# Substitutions in a minibinder against ATP synthase subunit delta

The target was ATP synthase subunit delta from Wolbachia pipientis subsp. Culex pipiens.

Target sequence: MNMKNNNLVSSYARALFHVSGSRLGIIRKEVEFLLAFFKDQDVFVYLSHPMVSLLHKKEAILSIKENLSENLVKFIMVTLANKRSRLLILILEKFLNLVRESENELEITIKSAEILKKPDIKIITESLNFLGKIIKVSHVVDPSILGGFVVRYGFNVIDASLKSYLDRLVDLSKMEMLKIRNCI

Starting binder: SGQKKDIAEFIEDFINGTPNLSPDDRRKLEELLQQVKAVPDDDSEASRQALLSALKRALRVMPDFMARQ

Modelled complex:
């Protein structure tokens, strides 16, 4: 996809985001449904098919209008009329990313030396609720962690491992020894 | 309820508007139309998925005919 198409995808997604207003939660769920519908192989082939007219594509969308609010239907019809049907999946995916950013939703990964029980995972997850709304929790066992756990979310890391703690104690001990030697 | 009507009308309008459908394509679409009409009007998730499944299968048949034009 070229740079013009990326700008166009972003412009359409922001337009849908702004038009949604107070209905953002409702339209988000409808977009999730619509993406699942468009990603079905038979639907995708139909909507991208060169022999399927714009009228037939519009009629197919109208056949599912009970799942869609009026604003979303109008938005889809505009994108089809402007021959942007190939970008429609990308536009709706970008819209969902904008919604996630606006709602501060997080996916976290907990790495630990040993398998954590569900109650332990729950305690860790609840202690992290101050970061945002946690929508997915993954747990991975990493034997290189001596003890404790490491949490990753996005590009951020919270390191509560025993190895990290011991490394900090060793560094502090080296600094104290250097201070003692320099005083003499 | 409205989704059943909308999907049935979509398939029926295509059949009625396409007089040169092959007998096999017409039979397939008519079977799908009857499947849609047979779905209960109870707004259940099972009924909703049955309607969407029939629509998706109709969308598979329609381009094959259009391509043979």
């Amino acid at each position: 996809m070229n740079m013009k198409n990326n700008n166009l995808v972003s412009s359409y997604a922001r337009a849908l985001f702004h038009v949604s207003g107070s209905r953002l939660g409702i339209i988000r769920k409808e977009v999730e449904f619509l993406l699942a519908f468009f990603k079905d192989q038979d639907v995708f082939v139909y909507l991208s098919h060169p022999m399927v007219s714009l009228l037939h594509k519009k009629e197919a969308i109208l056949s599912i209008k009970e799942n869609l609010s009026e604003n979303l239907v109008k938005f889809i019809m505009v994108t089809l009329a402007n021959k942007r049907s190939r970008l429609l999946i990308l536009i709706l995916e970008k819209f969902l990313n904008l919604v996630r950013e606006s709602e501060n939703e997080l996916e976290i990964t907990i790495k630990s030396a040993e398998i954590l029980k569900k109650p332990d995972i729950k305690i860790i997850t609840e202690s992290l609720n101050f970061l945002g709304k946690i929508i997915k929790v993954s747990h991975v066992v990493d034997p290189s962690i001596l003890g404790g756990f490491v949490v990753r979310y996005g590009f951020n890391v919270i390191d509560a491992s025993l190895k990290s703690y011991l490394d900090r104690l060793v560094d502090l001990s080296k600094m104290e020894m250097l201070k003692i030697r320099n005083c003499i | 309820s409205g989704q059943k009507k909308d999907i049935a009308e979509f398939i029926e309008d295509f059949i009625n508007g396409t007089p040169n459908l092959s007998p096999d394509d017409r039979r397939k679409l008519e079977e799908l139309l009857q499947q849609v009409k047979a779905v209960p009007d109870d707004d259940s998730e099972a009924s909703r998925q049955a309607l969407l499944s029939a629509l998706k299968r109709a969308l598979r048949v329609m381009p094959d005919f259009m391509a043979r034009q």

All structures and changes in binding described here were predictions, not measurements.

## 1. L59I and R60S

Together, L59I and R60S were predicted to impair binding severely. In the parent's third helix, L59 rested against target V43 and Y46, while R60 formed a salt bridge with target D42. The mutant could not be placed reliably. Either the lost charge or the branching of isoleucine near the backbone may have been responsible.

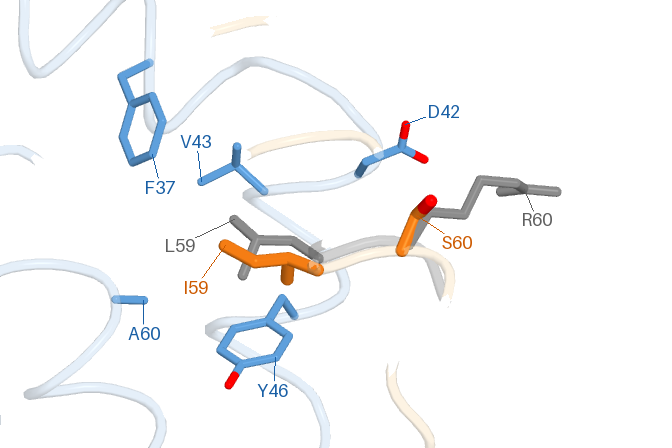
L59I and R60S laid onto the parent's pose near target D42, V43 and Y46, with old side chains gray, new ones orange and target residues blue. These views use one predicted model apiece and draw its polar contacts as dashes; some don't hold up in repeat predictions, and the text doesn't count them.

## 2. Q3F and L52F

The Q3F and L52F mutant scored far below the parent. Q3 in helix 1 had touched target E66, and L52 in helix 3 had met target F33. No convincing complex emerged, perhaps because one or both rings were too bulky.

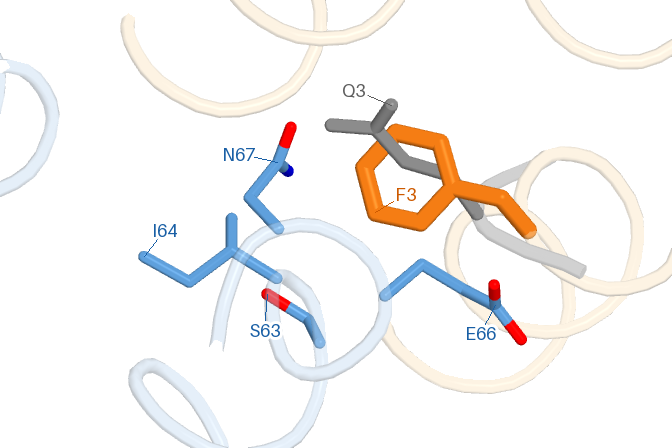
Q3F laid onto the parent's pose beside target E66 and N67.

## 3. F10W and F14W

Enlarging two helix 1 aromatics with F10W and F14W was expected to hurt binding badly. F10 had lain across target E59, A60 and S63, whereas F14 only grazed target H56. The mutant's placement was uncertain. I suspect crowding at the more engaged position 10, though the pair cannot be separated.

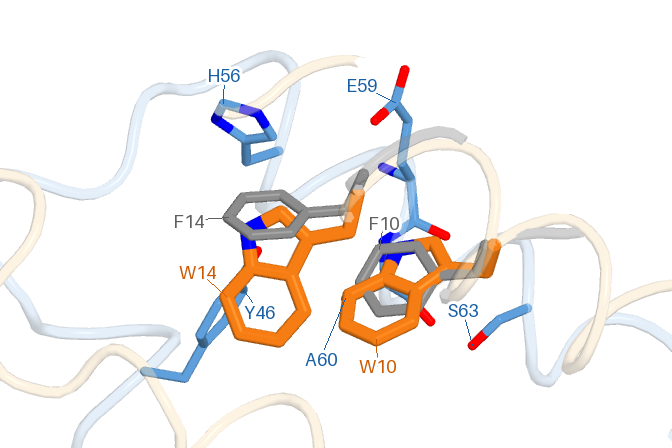
F10W and F14W superposed on the parent's pose near target H56, E59, A60 and S63.

## 4. F14P

F14P alone was predicted to improve binding, and this mutant became the parent. Proline gave up the faint contact with target H56, while binder A67 gained one with target M51. Proline tends to disturb helices and may have shifted how the binder sat, but the local contacts did not explain the gain.

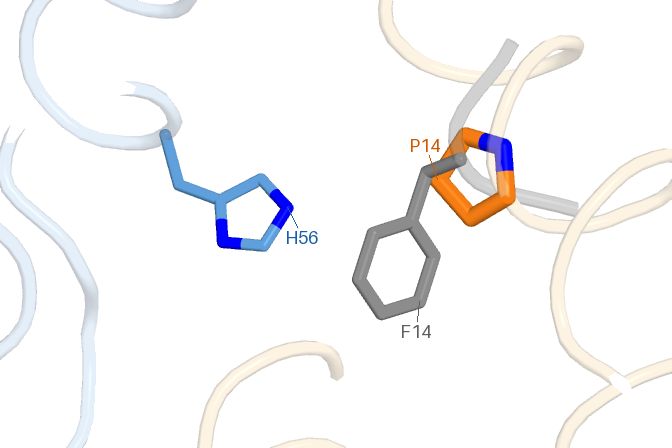
F14P beside target H56.

## 5. P14F and E31D

Combining P14F with E31D was predicted to diminish binding sharply. The restored phenylalanine leaned on target H56, and binder A67 lost target M51. Position 31 in helix 2 had no lasting target contact in either form. Undoing F14P presumably cost something, and aspartate, a poorer helix former than glutamate, may have added to it.

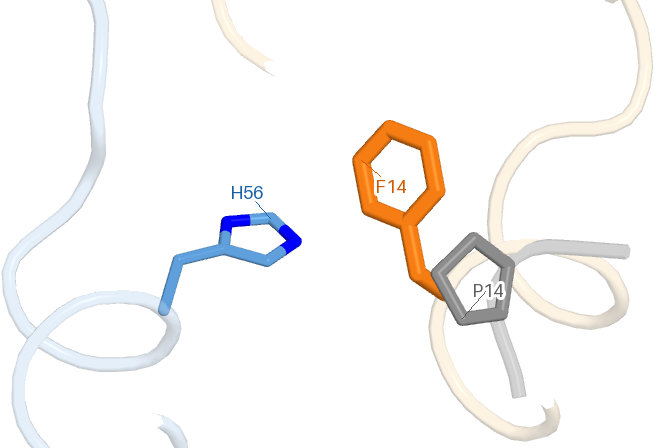
P14F beside target H56.

## 6. P63A and M66F

With P63A and M66F, the mutant scored above the parent, and both helix 3 substitutions were kept alongside P14. P63 had touched target Y46, H49 and V52, of which alanine retained only Y46. F66 kept methionine's contacts with target V52 and H56 and added M51, which binder A67 released. The ring may have covered this largely nonpolar patch better, or alanine may have steadied the helix.

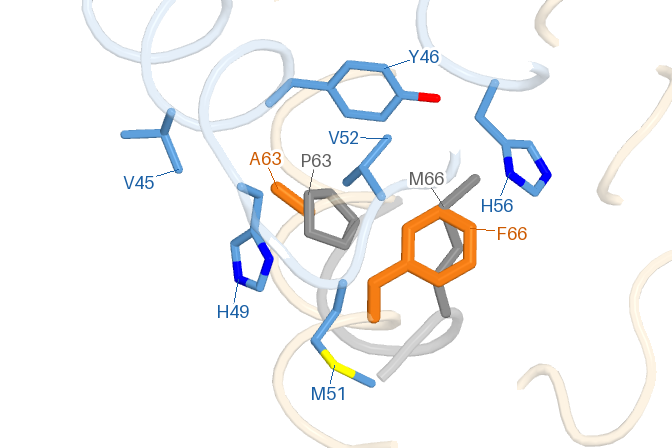
P63A and M66F with target Y46, H49, M51, V52 and H56.

## 7. T18N and F66M

T18N with F66M was expected to hurt binding. Binder loop position 18 made no stable target contact before or after. Where F66 had sat against target M51, V52 and H56, methionine merely brushed them and H49, and binder D13 came near the similarly charged target E59. Looser packing and repulsion were both plausible costs.

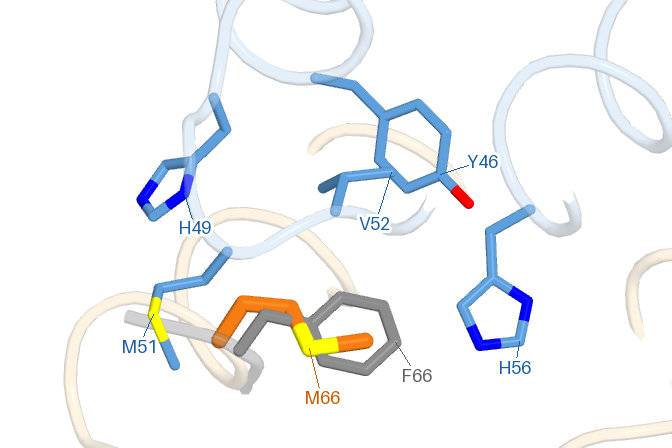
F66M among target H49, M51, V52 and H56.

## 8. D6Q

The single substitution D6Q was predicted to impair binding. In helix 1, D6 had touched target S63 and formed a salt bridge with K65, despite lying near the target's acidic E66. Glutamine still reached S63 and K65 but carried no charge, suggesting that the bridge was worth more than relief from the repulsion.

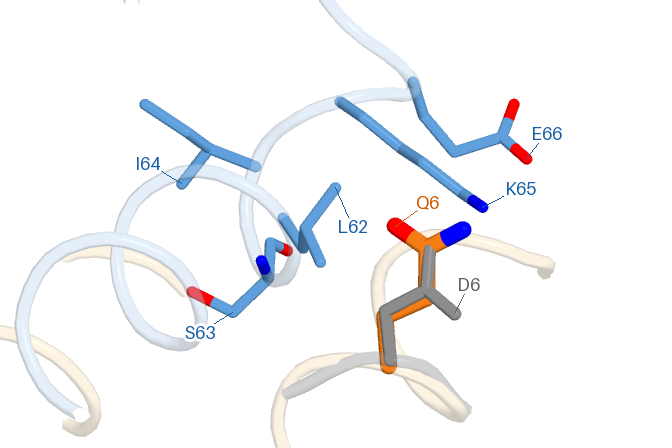
D6Q with target S63, K65 and E66.

## 9. F66M and A67I

Pairing F66M with A67I gave a mutant that scored far below the parent. Methionine retained target M51, V52 and H56, and isoleucine settled against target H49, which alanine had scarcely reached. Elsewhere, binder Q3 lost a hydrogen bond to target N67. These modest changes did not readily explain so large a drop.

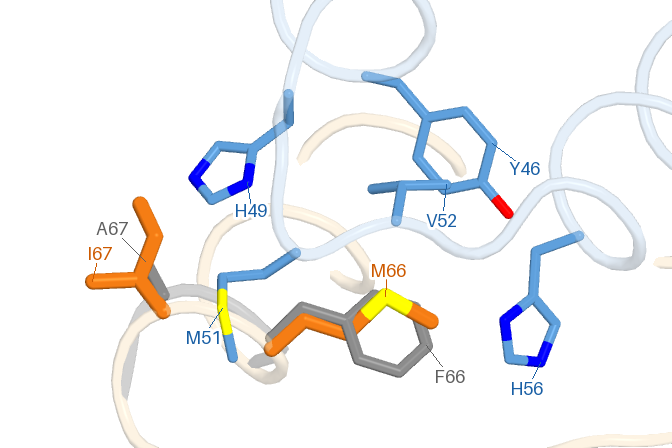
F66M and A67I near target H49, M51, V52 and H56.

## 10. I7S and L59V

I7S and L59V were predicted to diminish binding greatly. I7 had contacted target S63 from helix 1, and L59 had contacted target V43 and Y46 from helix 3. The mutant found no dependable binding position, plausibly because both helices had lost hydrophobic surface.

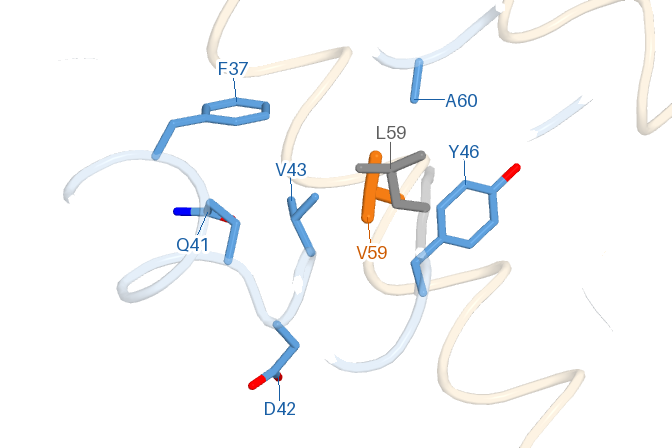
L59V laid onto the parent's pose near target F37, V43 and Y46.

## 11. P14F and F66M

Made together, P14F and F66M left predicted binding about unchanged, so the parent stayed. F14 gained contact with target H56, and M66 met target M51, V52 and H56 as the ring had. A gain at one position may have offset a loss at the other, or both effects may have been small.

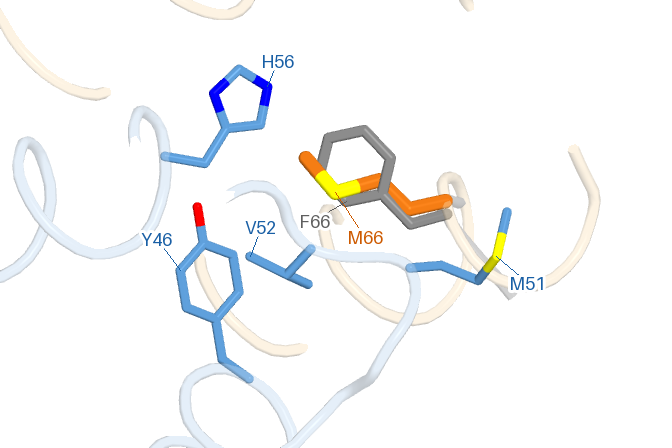
F66M against target M51, V52 and H56.

## 12. Q3M and P14F

Q3M with P14F was predicted to boost binding, and both joined A63 and F66 in the new parent. Q3 had touched target E66 and hydrogen-bonded to N67. M3 instead made a backbone hydrogen bond to target E66, as did binder G2, while F14 rested on target H56. The start of a helix offers free amides that suit a glutamate, so better anchoring there may have helped, although F14 could share the credit.

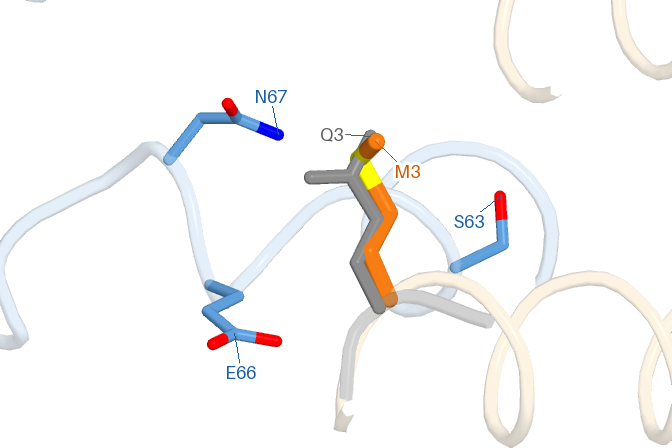
Q3M near target S63, E66 and N67.

## 13. R48Q and L59W

The mutant carrying R48Q and L59W scored far below the parent. In helix 3, R48 had lain against target F33 and hydrogen-bonded to N67, and glutamine did neither. Tryptophan kept target V43, left Y46 and reached F37, F38, L47 and A60. Binder M3 and L55 gained packing against target E66 and S63 respectively, but both backbone bonds to E66 vanished and binder I7 lost S63. The large ring may have levered helix 1 out of place.

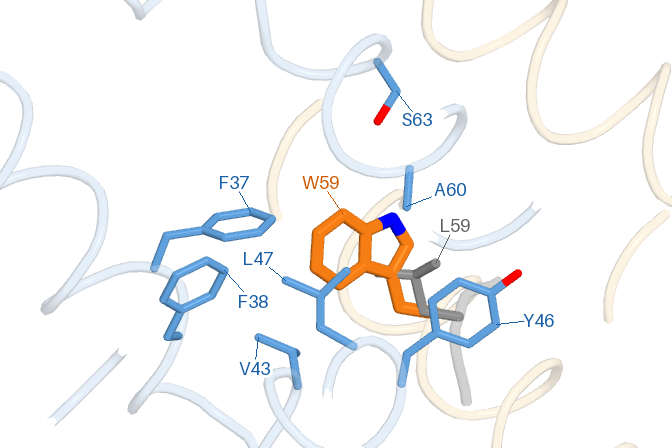
L59W among target F37, F38, V43, Y46, L47 and A60.

## 14. M62I

M62I was expected neither to help nor to hurt appreciably, and was not kept. Both side chains reached target Y46 from helix 3, suggesting that either hydrophobic shape would serve.

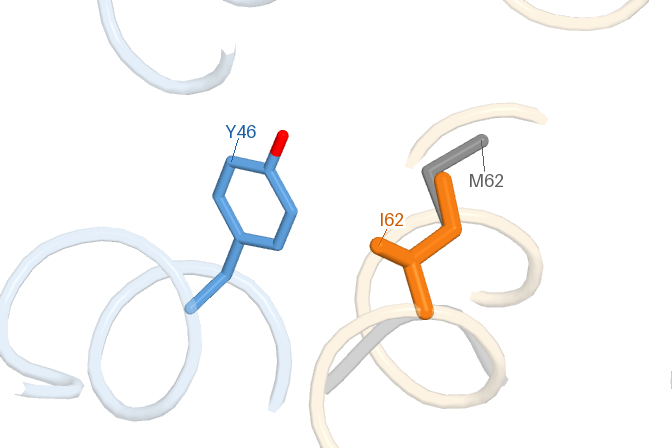
M62I beside target Y46.

## 15. R48A

R48A scored about level with the parent, which kept its arginine. Alanine gave up the contact with target F33 and the hydrogen bond to target N67 at no evident cost. That made L59W the likelier cause of the drop in mutant 13.

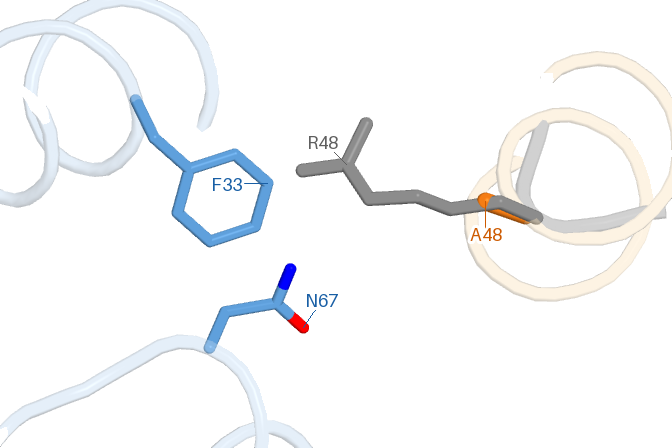
R48A with target F33 and N67.

## 16. M3Q and A63P

The reversions M3Q and A63P were predicted to impair binding heavily. Q3 recovered its contacts with target E66 and N67, but the backbone bonds from binder positions 2 and 3 to E66 disappeared. P63 kept target Y46 and added H49. The lost anchoring, proline strain in helix 3, or both could have outweighed the regained contacts.

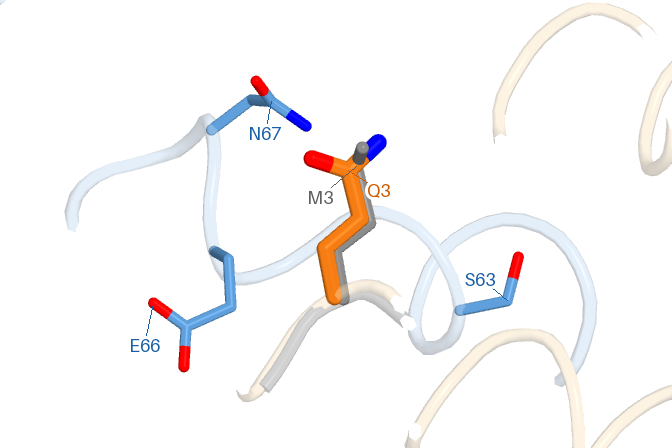
M3Q near target S63, E66 and N67.

## What the predictions favored

The best design was mutant 12, which scored far above the start and had a confidently modelled interface. It carried Q3M, P63A and M66F, with position 14 back at phenylalanine.

Final binder: SGMKKDIAEFIEDFINGTPNLSPDDRRKLEELLQQVKAVPDDDSEASRQALLSALKRALRVMADFFARQ

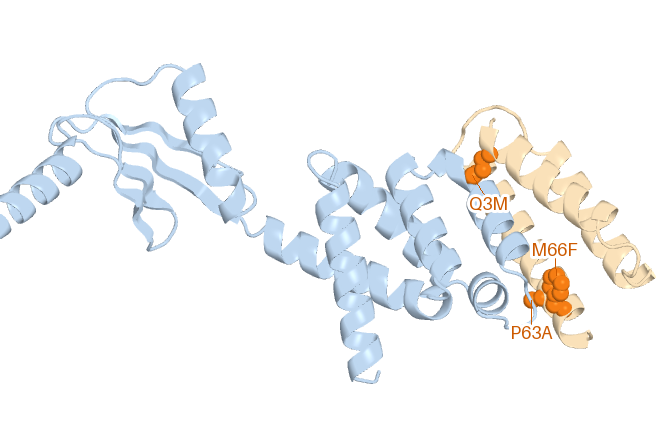
The final complex, with the target pale blue, the binder pale orange and the side chains changed by Q3M, P63A and M66F as orange spheres.

Along binder helix 3, the predictions favored a hydrophobic face, with L52, L55 and L59 against target F33, F37, V43 and Y46. Alanine at 63 was favored jointly with phenylalanine at 66, whose ring covered target M51, V52 and H56. The binder's basic K56 and R60 paired with target D40 and D42, while position 48 tolerated alanine and 62 isoleucine.

On helix 1, the clearest preference was for an acidic residue at 6, facing target K65. The favored design also set I7 and F10 against target S63, and the backbone of G2 and M3 against target E66. The choice between proline and phenylalanine at 14 seemed to depend on the other substitutions.

The predictions argued against replacing L59 with isoleucine, valine or tryptophan, putting serine at 7 or 60, enlarging F10 or L52, and restoring proline at 63. Each of those warnings came from a double mutant, so the blame on any one substitution remains an inference.